Q: The target is small, acid-soluble spore protein N from Bacillaceae: MPYNKNKQQAFQAAQQAYVQLEEAFQQLDEESPDYGHQSKEAHEELNEAEQIIQKAYIVASEHQKRQLDSYSQELAQRKSDLI

The starting nanobody, numbered sequentially along its chain, is: QWQLVESGGGLVQAGGSLRLSCTASGFTFSSFNMGWYRQTAGNEREWVAFILTNGEIGYADSVKGRFTISRDNAKNTVYLQMNSLKPEDTAVYYCAAIKLNFGFNTSSSFEYWGQGTPVTVSS

Predicted structure:
């Protein structure tokens, strides 16, 4: 069904964005000479994840919304870690 | 107190057009993503269209090319222009204002719904 397919694709994109965000944060090292570049990349992944999660939330089922809330909470924590 | 009020629904013949409006009050309209949804008896609510705060627009496959969403932030109003209506478009149409707020170390979701406006498309 076309509607179910769009909902699944949006949710899968949010999951993938969340995984990429976690990977970028796991690589951060404040002691590294590369930290400035790593921090910029983590900010870009965070901004991208926010947009993808917002769109997924709009089309999500109620069950999916609970999972997206969990991603949103973790994203907010990572945002505070960068600043 | 926040409020969303839909209007513009009614009875229309197949092939006809309707324009739905949804006027908001009691919150900062321009900071919310807006969507239209519809529901038939015994089924879960189905997403129809969205318009984001940055102007990005999306449509469900079933209405693409026939429906157009727009918003007017000065009037706190979102619209759904429905053309080439089909009997399967018969539903109660709801607008919603949705915002995921990503704050420091926490997030919150805001989700406001109108009461709906019925649309009937006769063959």
């Amino acid at each position: 069904m076309p509607y179910n397919k769009n909902k699944q694709q949006a949710f899968q994109a949010a999951q993938q964005a969340y995984v990429q965000l976690e990977e970028a944060f796991q690589q951060l090292d404040e002691e590294s000479p590369d930290y400035g570049h790593q921090s910029k990349e983590a900010h870009e992944e965070l901004n991208e994840a926010e947009q993808i999660i917002q769109k997924a939330y709009i089309v999500a089922s109620e069950h999916q919304k609970r999972q997206l809330d969990s991603y949103s909470q973790e994203l907010a924590q990572r945002k505070s870690d960068l600043i | 107190q926040w409020q969303l009020v839909e209007s513009g629904g009614g009875l229309v013949q197949a092939g006809g057009s309707l324009r739905l409006s949804c006027t908001a009050s009691g919150f900062t309209f321009s900071s919310f993503n807006m969507g239209w949804y519809r529901q038939t008896a015994g089924n879960e609510r189905e997403w129809v269209a969205f318009i984001l705060t940055n102007g990005e627009i999306g449509y469900a496959d079933s209405v693409k090319g026939r429906f157009t969403i727009s918003r007017d932030n000065a009037k706190n109003t979102v619209y759904l222009q429905m053309n080439s209506l089909k009997p399967e478009d018969t539903a109660v149409y709801y607008c919603a204002a949705i915002k995921l707020n990503f704050g420091f170390n926490t997030s919150s979701s805001f989700e406001y719904w109108g009461q709906g406006t019925p649309v009937t498309v006769s063959s």

A: All structures and binding effects here are computed, not measured.

Q: Would L100I hurt how this binder sticks to the target?

A: No, it is predicted to have no real effect. L100, in CDR3, rests against the target's I53, Q54 and Y57. Isoleucine keeps Q54 and Y57 and adds a backbone hydrogen bond to Q54, while the binder's F102 takes over I53. These shifts may balance out. L100 stays.

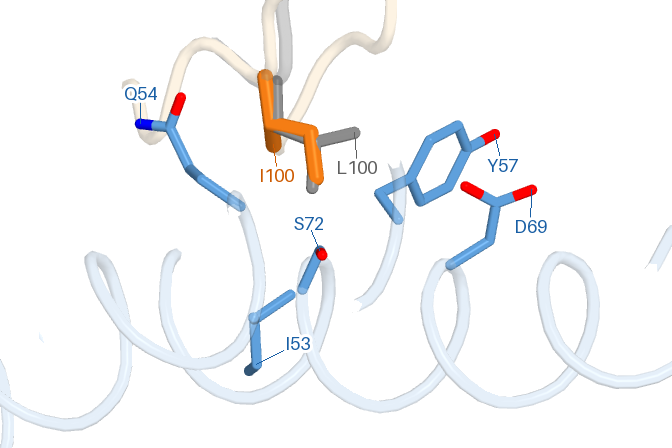
L100I, with the old side chain in gray, the new one in orange, and target residues including I53, Q54 and Y57 in blue. Each close-up shows one of several predicted models, with close polar atoms joined by dashes; the text counts only contacts that most of the models share.

Q: Rate E111Q: helps, hurts, or neutral?

A: It hurts, by prediction. E111 in CDR3 forms a salt bridge with target K65, though it also lies near the like-charged target E62. Glutamine gives up both interactions and leans on target Y57, while the binder's F50 and E56 lose their packing against target K55. The salt bridge seems worth more than relief from the repulsion, and E111 is kept.

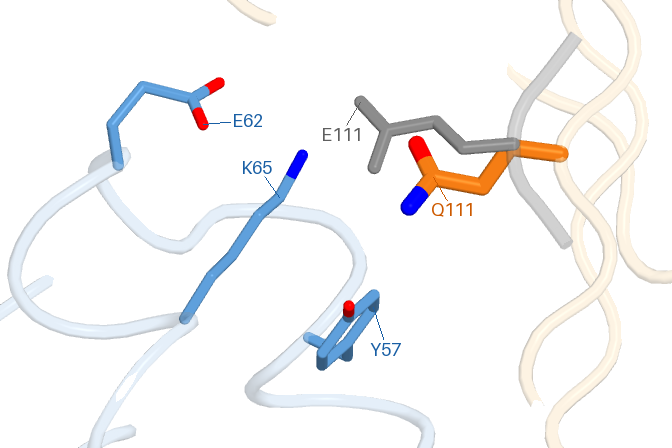
E111Q beside target residues Y57, E62 and K65.

Q: Is the S107A mutant going to bind the target worse?

A: No, it is expected to bind about equally. Alanine at this CDR3 position still touches target S72 and bonds to target Q73 through its backbone. Only the serine hydroxyl's hydrogen bond to Q73 goes, which suggests that bond adds little here. The mutation is not adopted.

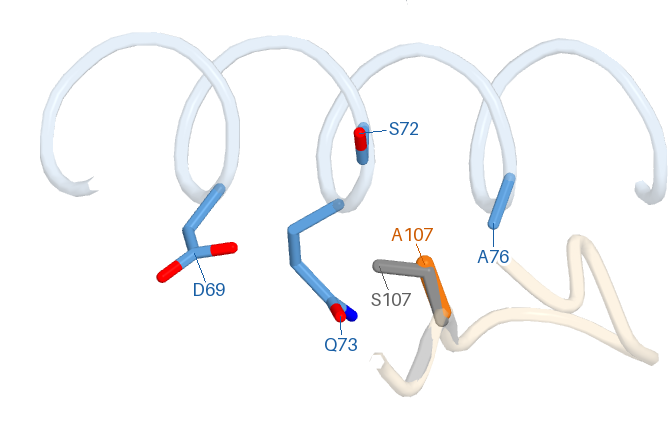
S107A with target residues D69, S72, Q73 and A76.

Q: Would F50N hurt the binder's grip on the target?

A: Yes, it is predicted to weaken binding greatly. F50 in CDR2 lies against the target's K55 and I58, and with asparagine the binder has no reliable placement. A small polar amide probably cannot replace a ring that covers isoleucine and the hydrocarbon stem of lysine. F50 remains.

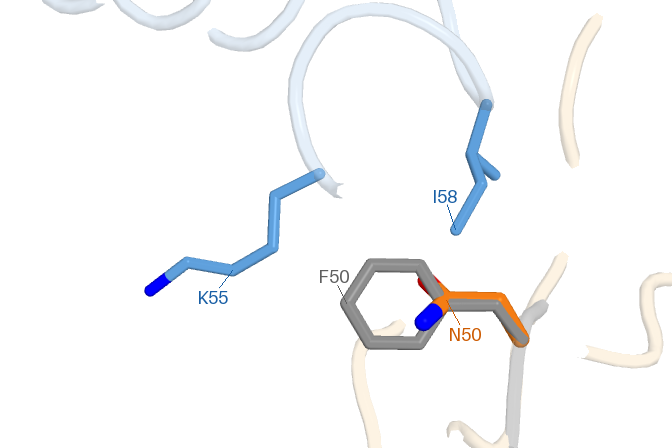
F50N next to target residues K55 and I58.

Q: In which direction does F50T shift affinity?

A: Downward; predicted affinity drops sharply. Again no trustworthy complex emerges, so there are no new contacts to read. Threonine offers a methyl group, but presumably lacks the reach and broad surface that phenylalanine brings to target K55 and I58. The starting design stands.

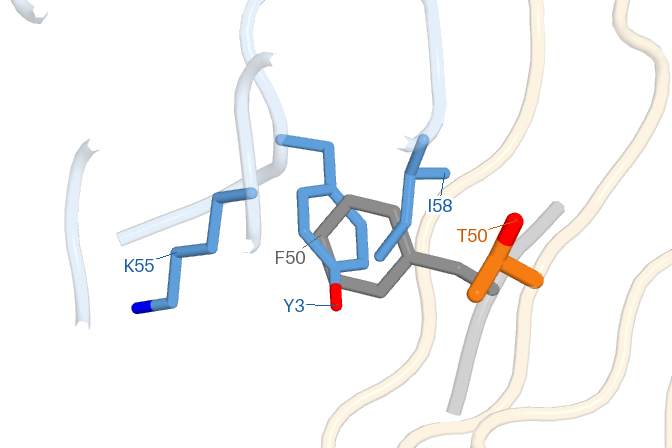
F50T with target residues Y3, K55 and I58.

Q: Is F102K an improvement over the best design so far?

A: No, it is predicted to be a large step backward. F102 in CDR3 nestles among the target's E50, Q54, S72 and L75, and its backbone bonds to target K79. The lysine mutant cannot be placed with confidence. Although E50 might attract a positive charge, the site appears to prefer a flat, nonpolar ring, and F102 stays.

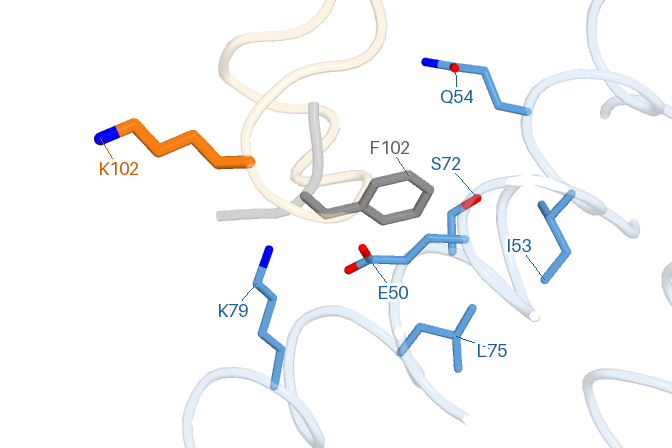
F102K among target residues E50, Q54, S72, L75 and K79.

Q: Would N105G hurt how the binder sticks?

A: No, it is expected to help. Both residues at this CDR3 position make backbone hydrogen bonds to target Q73 and to the main chain of target A76, so these contacts don't explain the gain. Glycine allows backbone angles that strain other residues, and may let the loop settle more easily. N105G is carried forward.

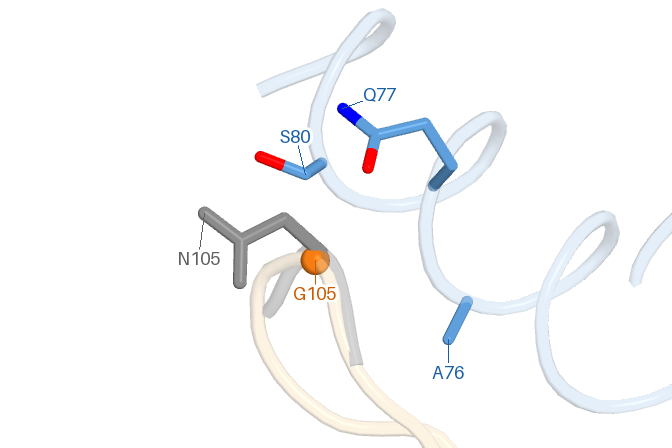
N105G near target residues A76, Q77 and S80.

Q: On that new background, does I57T help, hurt, or do neither?

A: Neither, in the prediction. The binder's I57, in CDR2, now shares a main-chain hydrogen bond with target Y3, whereas threonine only grazes target P2 and Y3. Losing that bond seems to cost little in this design. I57 is retained.

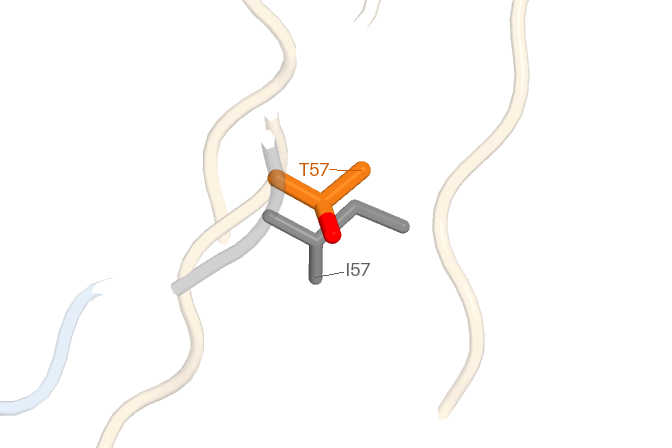
I57T, with no target residue near enough to be drawn.

Q: Is the L100V mutant going to bind worse?

A: Yes, its computed binding is worse. Valine keeps target Y57 and gains a backbone bond to target Q54, but loses leucine's packing against target I53 and Q54. The binder's I57 also loses its bond to target Y3, and its I98 comes off target Y57. Valine is probably too short for this spot, and leucine stays.

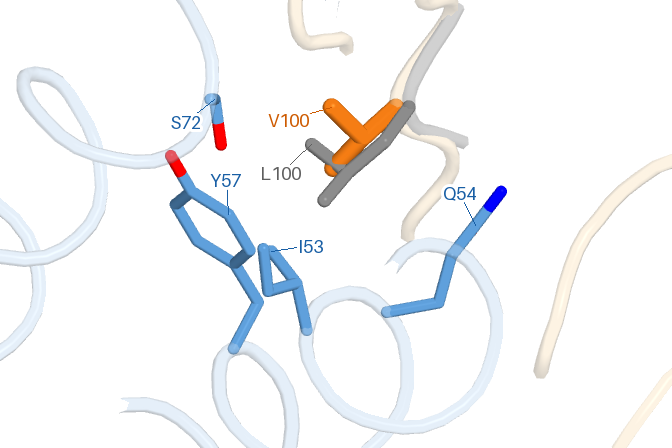
L100V with target residues I53, Q54, Y57 and S72.

Q: Would G58M loosen the binder's grip?

A: Yes, it is predicted to weaken binding. G58 in CDR2 only brushes target Y3. Methionine reaches target K55 and I58, and the binder's W47 and E111 gain contacts with target I58 and Y57, respectively. However, binder N33 slips off I58, and binder F50 off Y3 and K55. The added bulk may crowd out better-placed neighbors, and G58 is kept.

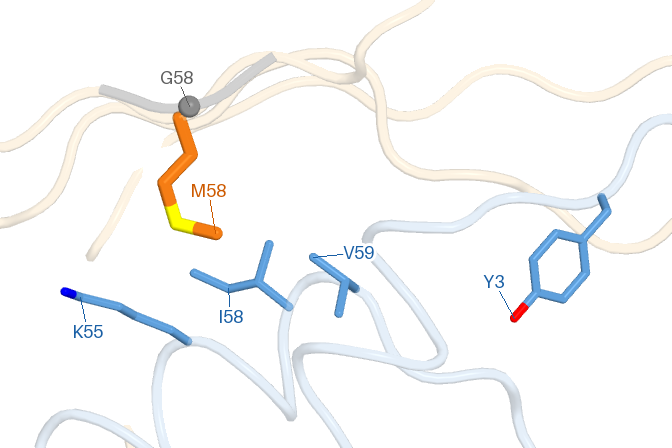
G58M beside target residues Y3, K55, I58 and V59.

Q: Which way does T53S move affinity?

A: Upward; affinity is predicted to rise. Neither threonine nor serine at this CDR2 position keeps a steady contact with the target, but the binder's Y59 now settles against target P2. Removing a methyl group may let the loop adjust, which would make the benefit indirect. The best design so far becomes T53S/N105G.

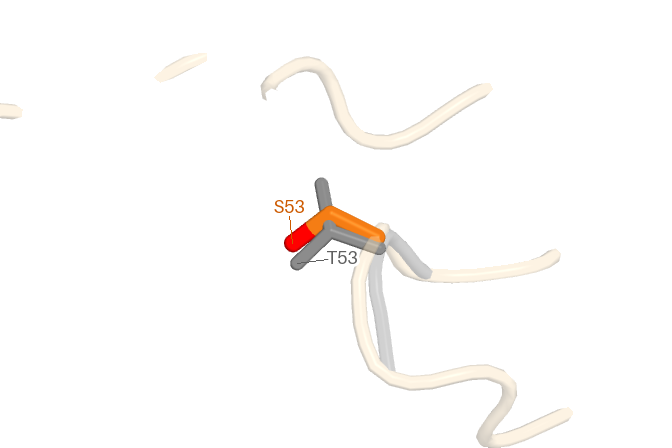
T53S, with no target residue within drawing range.

Q: Is L100I, made on T53S/N105G, an improvement?

A: No, here it is a large predicted step backward. As before, isoleucine lets go of target I53, keeps target Q54 and Y57, and adds a backbone bond to Q54. This time the binder's W47, F50 and I57 all lose their hold on target Y3 as well. Branching close to the backbone may shift the binder in a way that the starting design, which lacks those particular contacts, can tolerate. L100 stays.

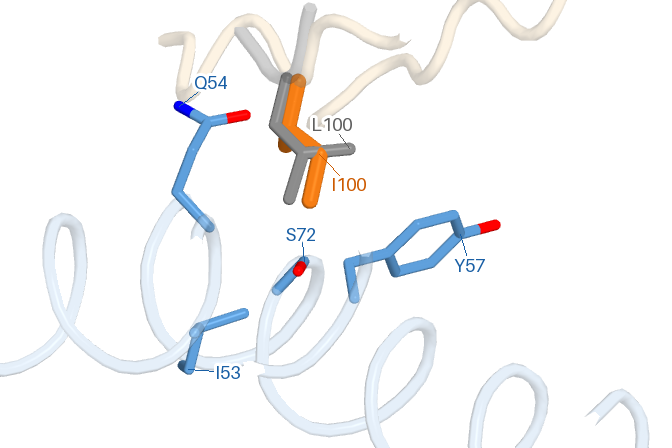
L100I alongside target residues I53, Q54, Y57 and S72.

Q: Would S107A hurt how this version sticks?

A: Yes, now it is predicted to hurt. Serine's side chain no longer bonds to target Q73 in this design, so that bond is not at stake. Alanine keeps the contact with target S72 and the backbone bond to Q73, and also presses against Q73, but the binder's G105 loses its own bond to that residue. The glycine-bearing loop may be more easily disturbed. S107 is retained.

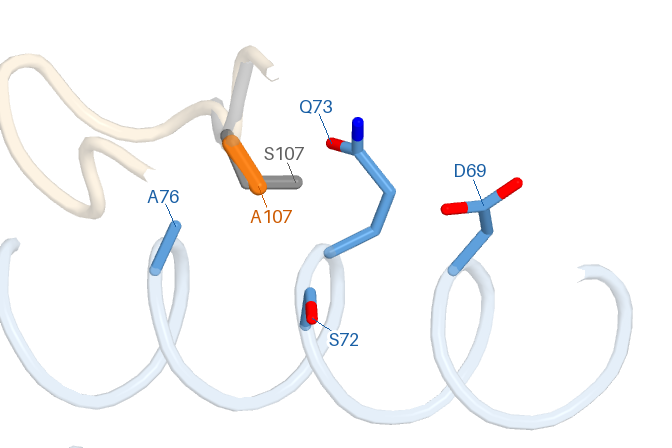
S107A near target residues D69, S72, Q73 and A76.

Q: Rate I57T on the same background: helps, hurts, or neutral?

A: It hurts predicted binding. The main-chain bond to target Y3 survives, but binder F50 parts from target V59, and binder Y59 from target P2. That P2 contact arrives with T53S, which could explain why the same mutation is neutral without it. I57 stays.

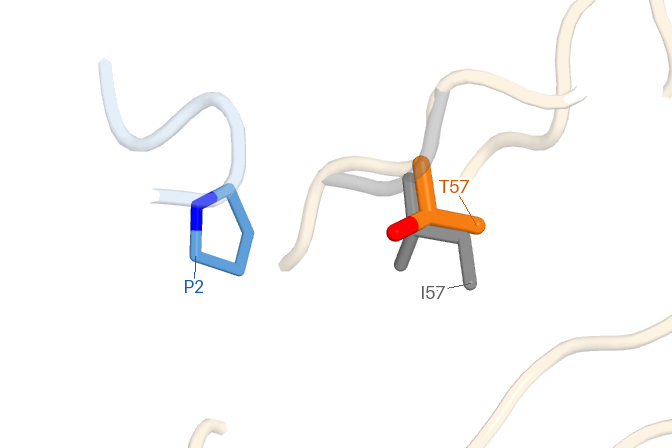
I57T with target residue P2.

Q: Is the F104I mutant going to bind worse?

A: Yes, far worse, as modelled. F104 in CDR3 just skims target S80 in this design, while isoleucine lies against target K79, S80 and I83. Elsewhere, binder Y59 loses target P2, but the contacts hardly explain so large a drop. The ring may help shape the loop, and it is kept.

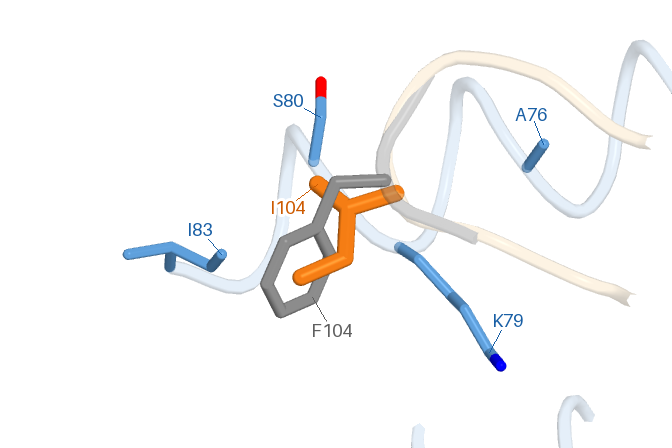
F104I beside target residues A76, K79, S80 and I83.

Q: Would K99I hurt the binder's grip?

A: Yes, it is expected to weaken binding severely. K99 in CDR3 has no lasting contact with the target, yet the mutant yields no dependable bound structure, so contacts give no explanation. Lysine may support the loop's conformation in a way that a branched, nonpolar residue cannot. The mutation is dropped.

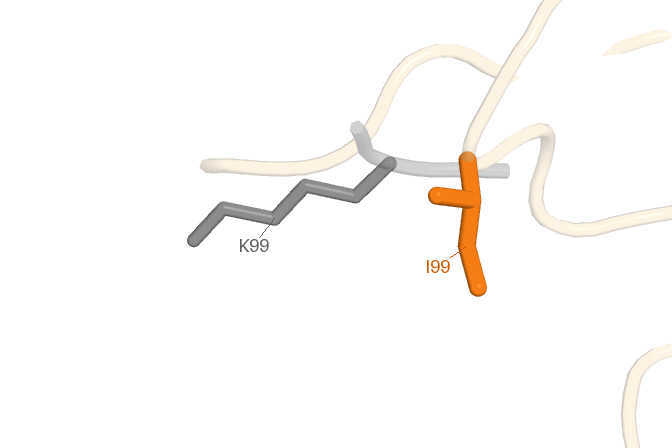
K99I laid onto the earlier design's pose, with no target residue close enough to be drawn.

Q: Which design is best overall?

A: T53S/N105G, which is predicted to bind far better than the start and has a confidently modelled interface. Its sequence is: QWQLVESGGGLVQAGGSLRLSCTASGFTFSSFNMGWYRQTAGNEREWVAFILSNGEIGYADSVKGRFTISRDNAKNTVYLQMNSLKPEDTAVYYCAAIKLNFGFGTSSSFEYWGQGTPVTVSS

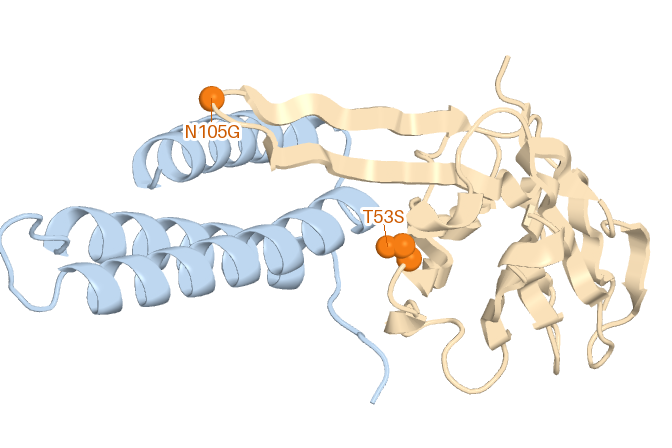
The whole final complex, with the target in pale blue, the binder in pale orange and the T53S/N105G changes as orange spheres.

Q: What does this target want from a binder?

A: The predictions favor nonpolar cover for its helices. That means an aromatic F50 over target Y3, K55, I58 and V59, a leucine at binder position 100 against target I53, Q54 and Y57, and an aromatic F102 on target E50, S72 and L75. The binder's W47, L52 and I98 extend this cover, though no mutant tests them.

Around that core, they favor an acidic side chain at binder position 111, paired with target K65. Backbone hydrogen bonds run from binder G105 and S107 to target Q73, from G105 to target A76, and from binder I57 and Y59 to target Y3. Small residues do best at binder positions 53, 58 and 105, while I57, K99, F104 and S107 are worth keeping, perhaps for loop shape.

The predictions argue against trading the F50 or F102 rings for polar or charged groups, shortening or rebranching L100, and neutralizing E111. They also warn that extra contacts, as with G58M and F104I, need not help, and that a mutation neutral in one design can be costly in the next.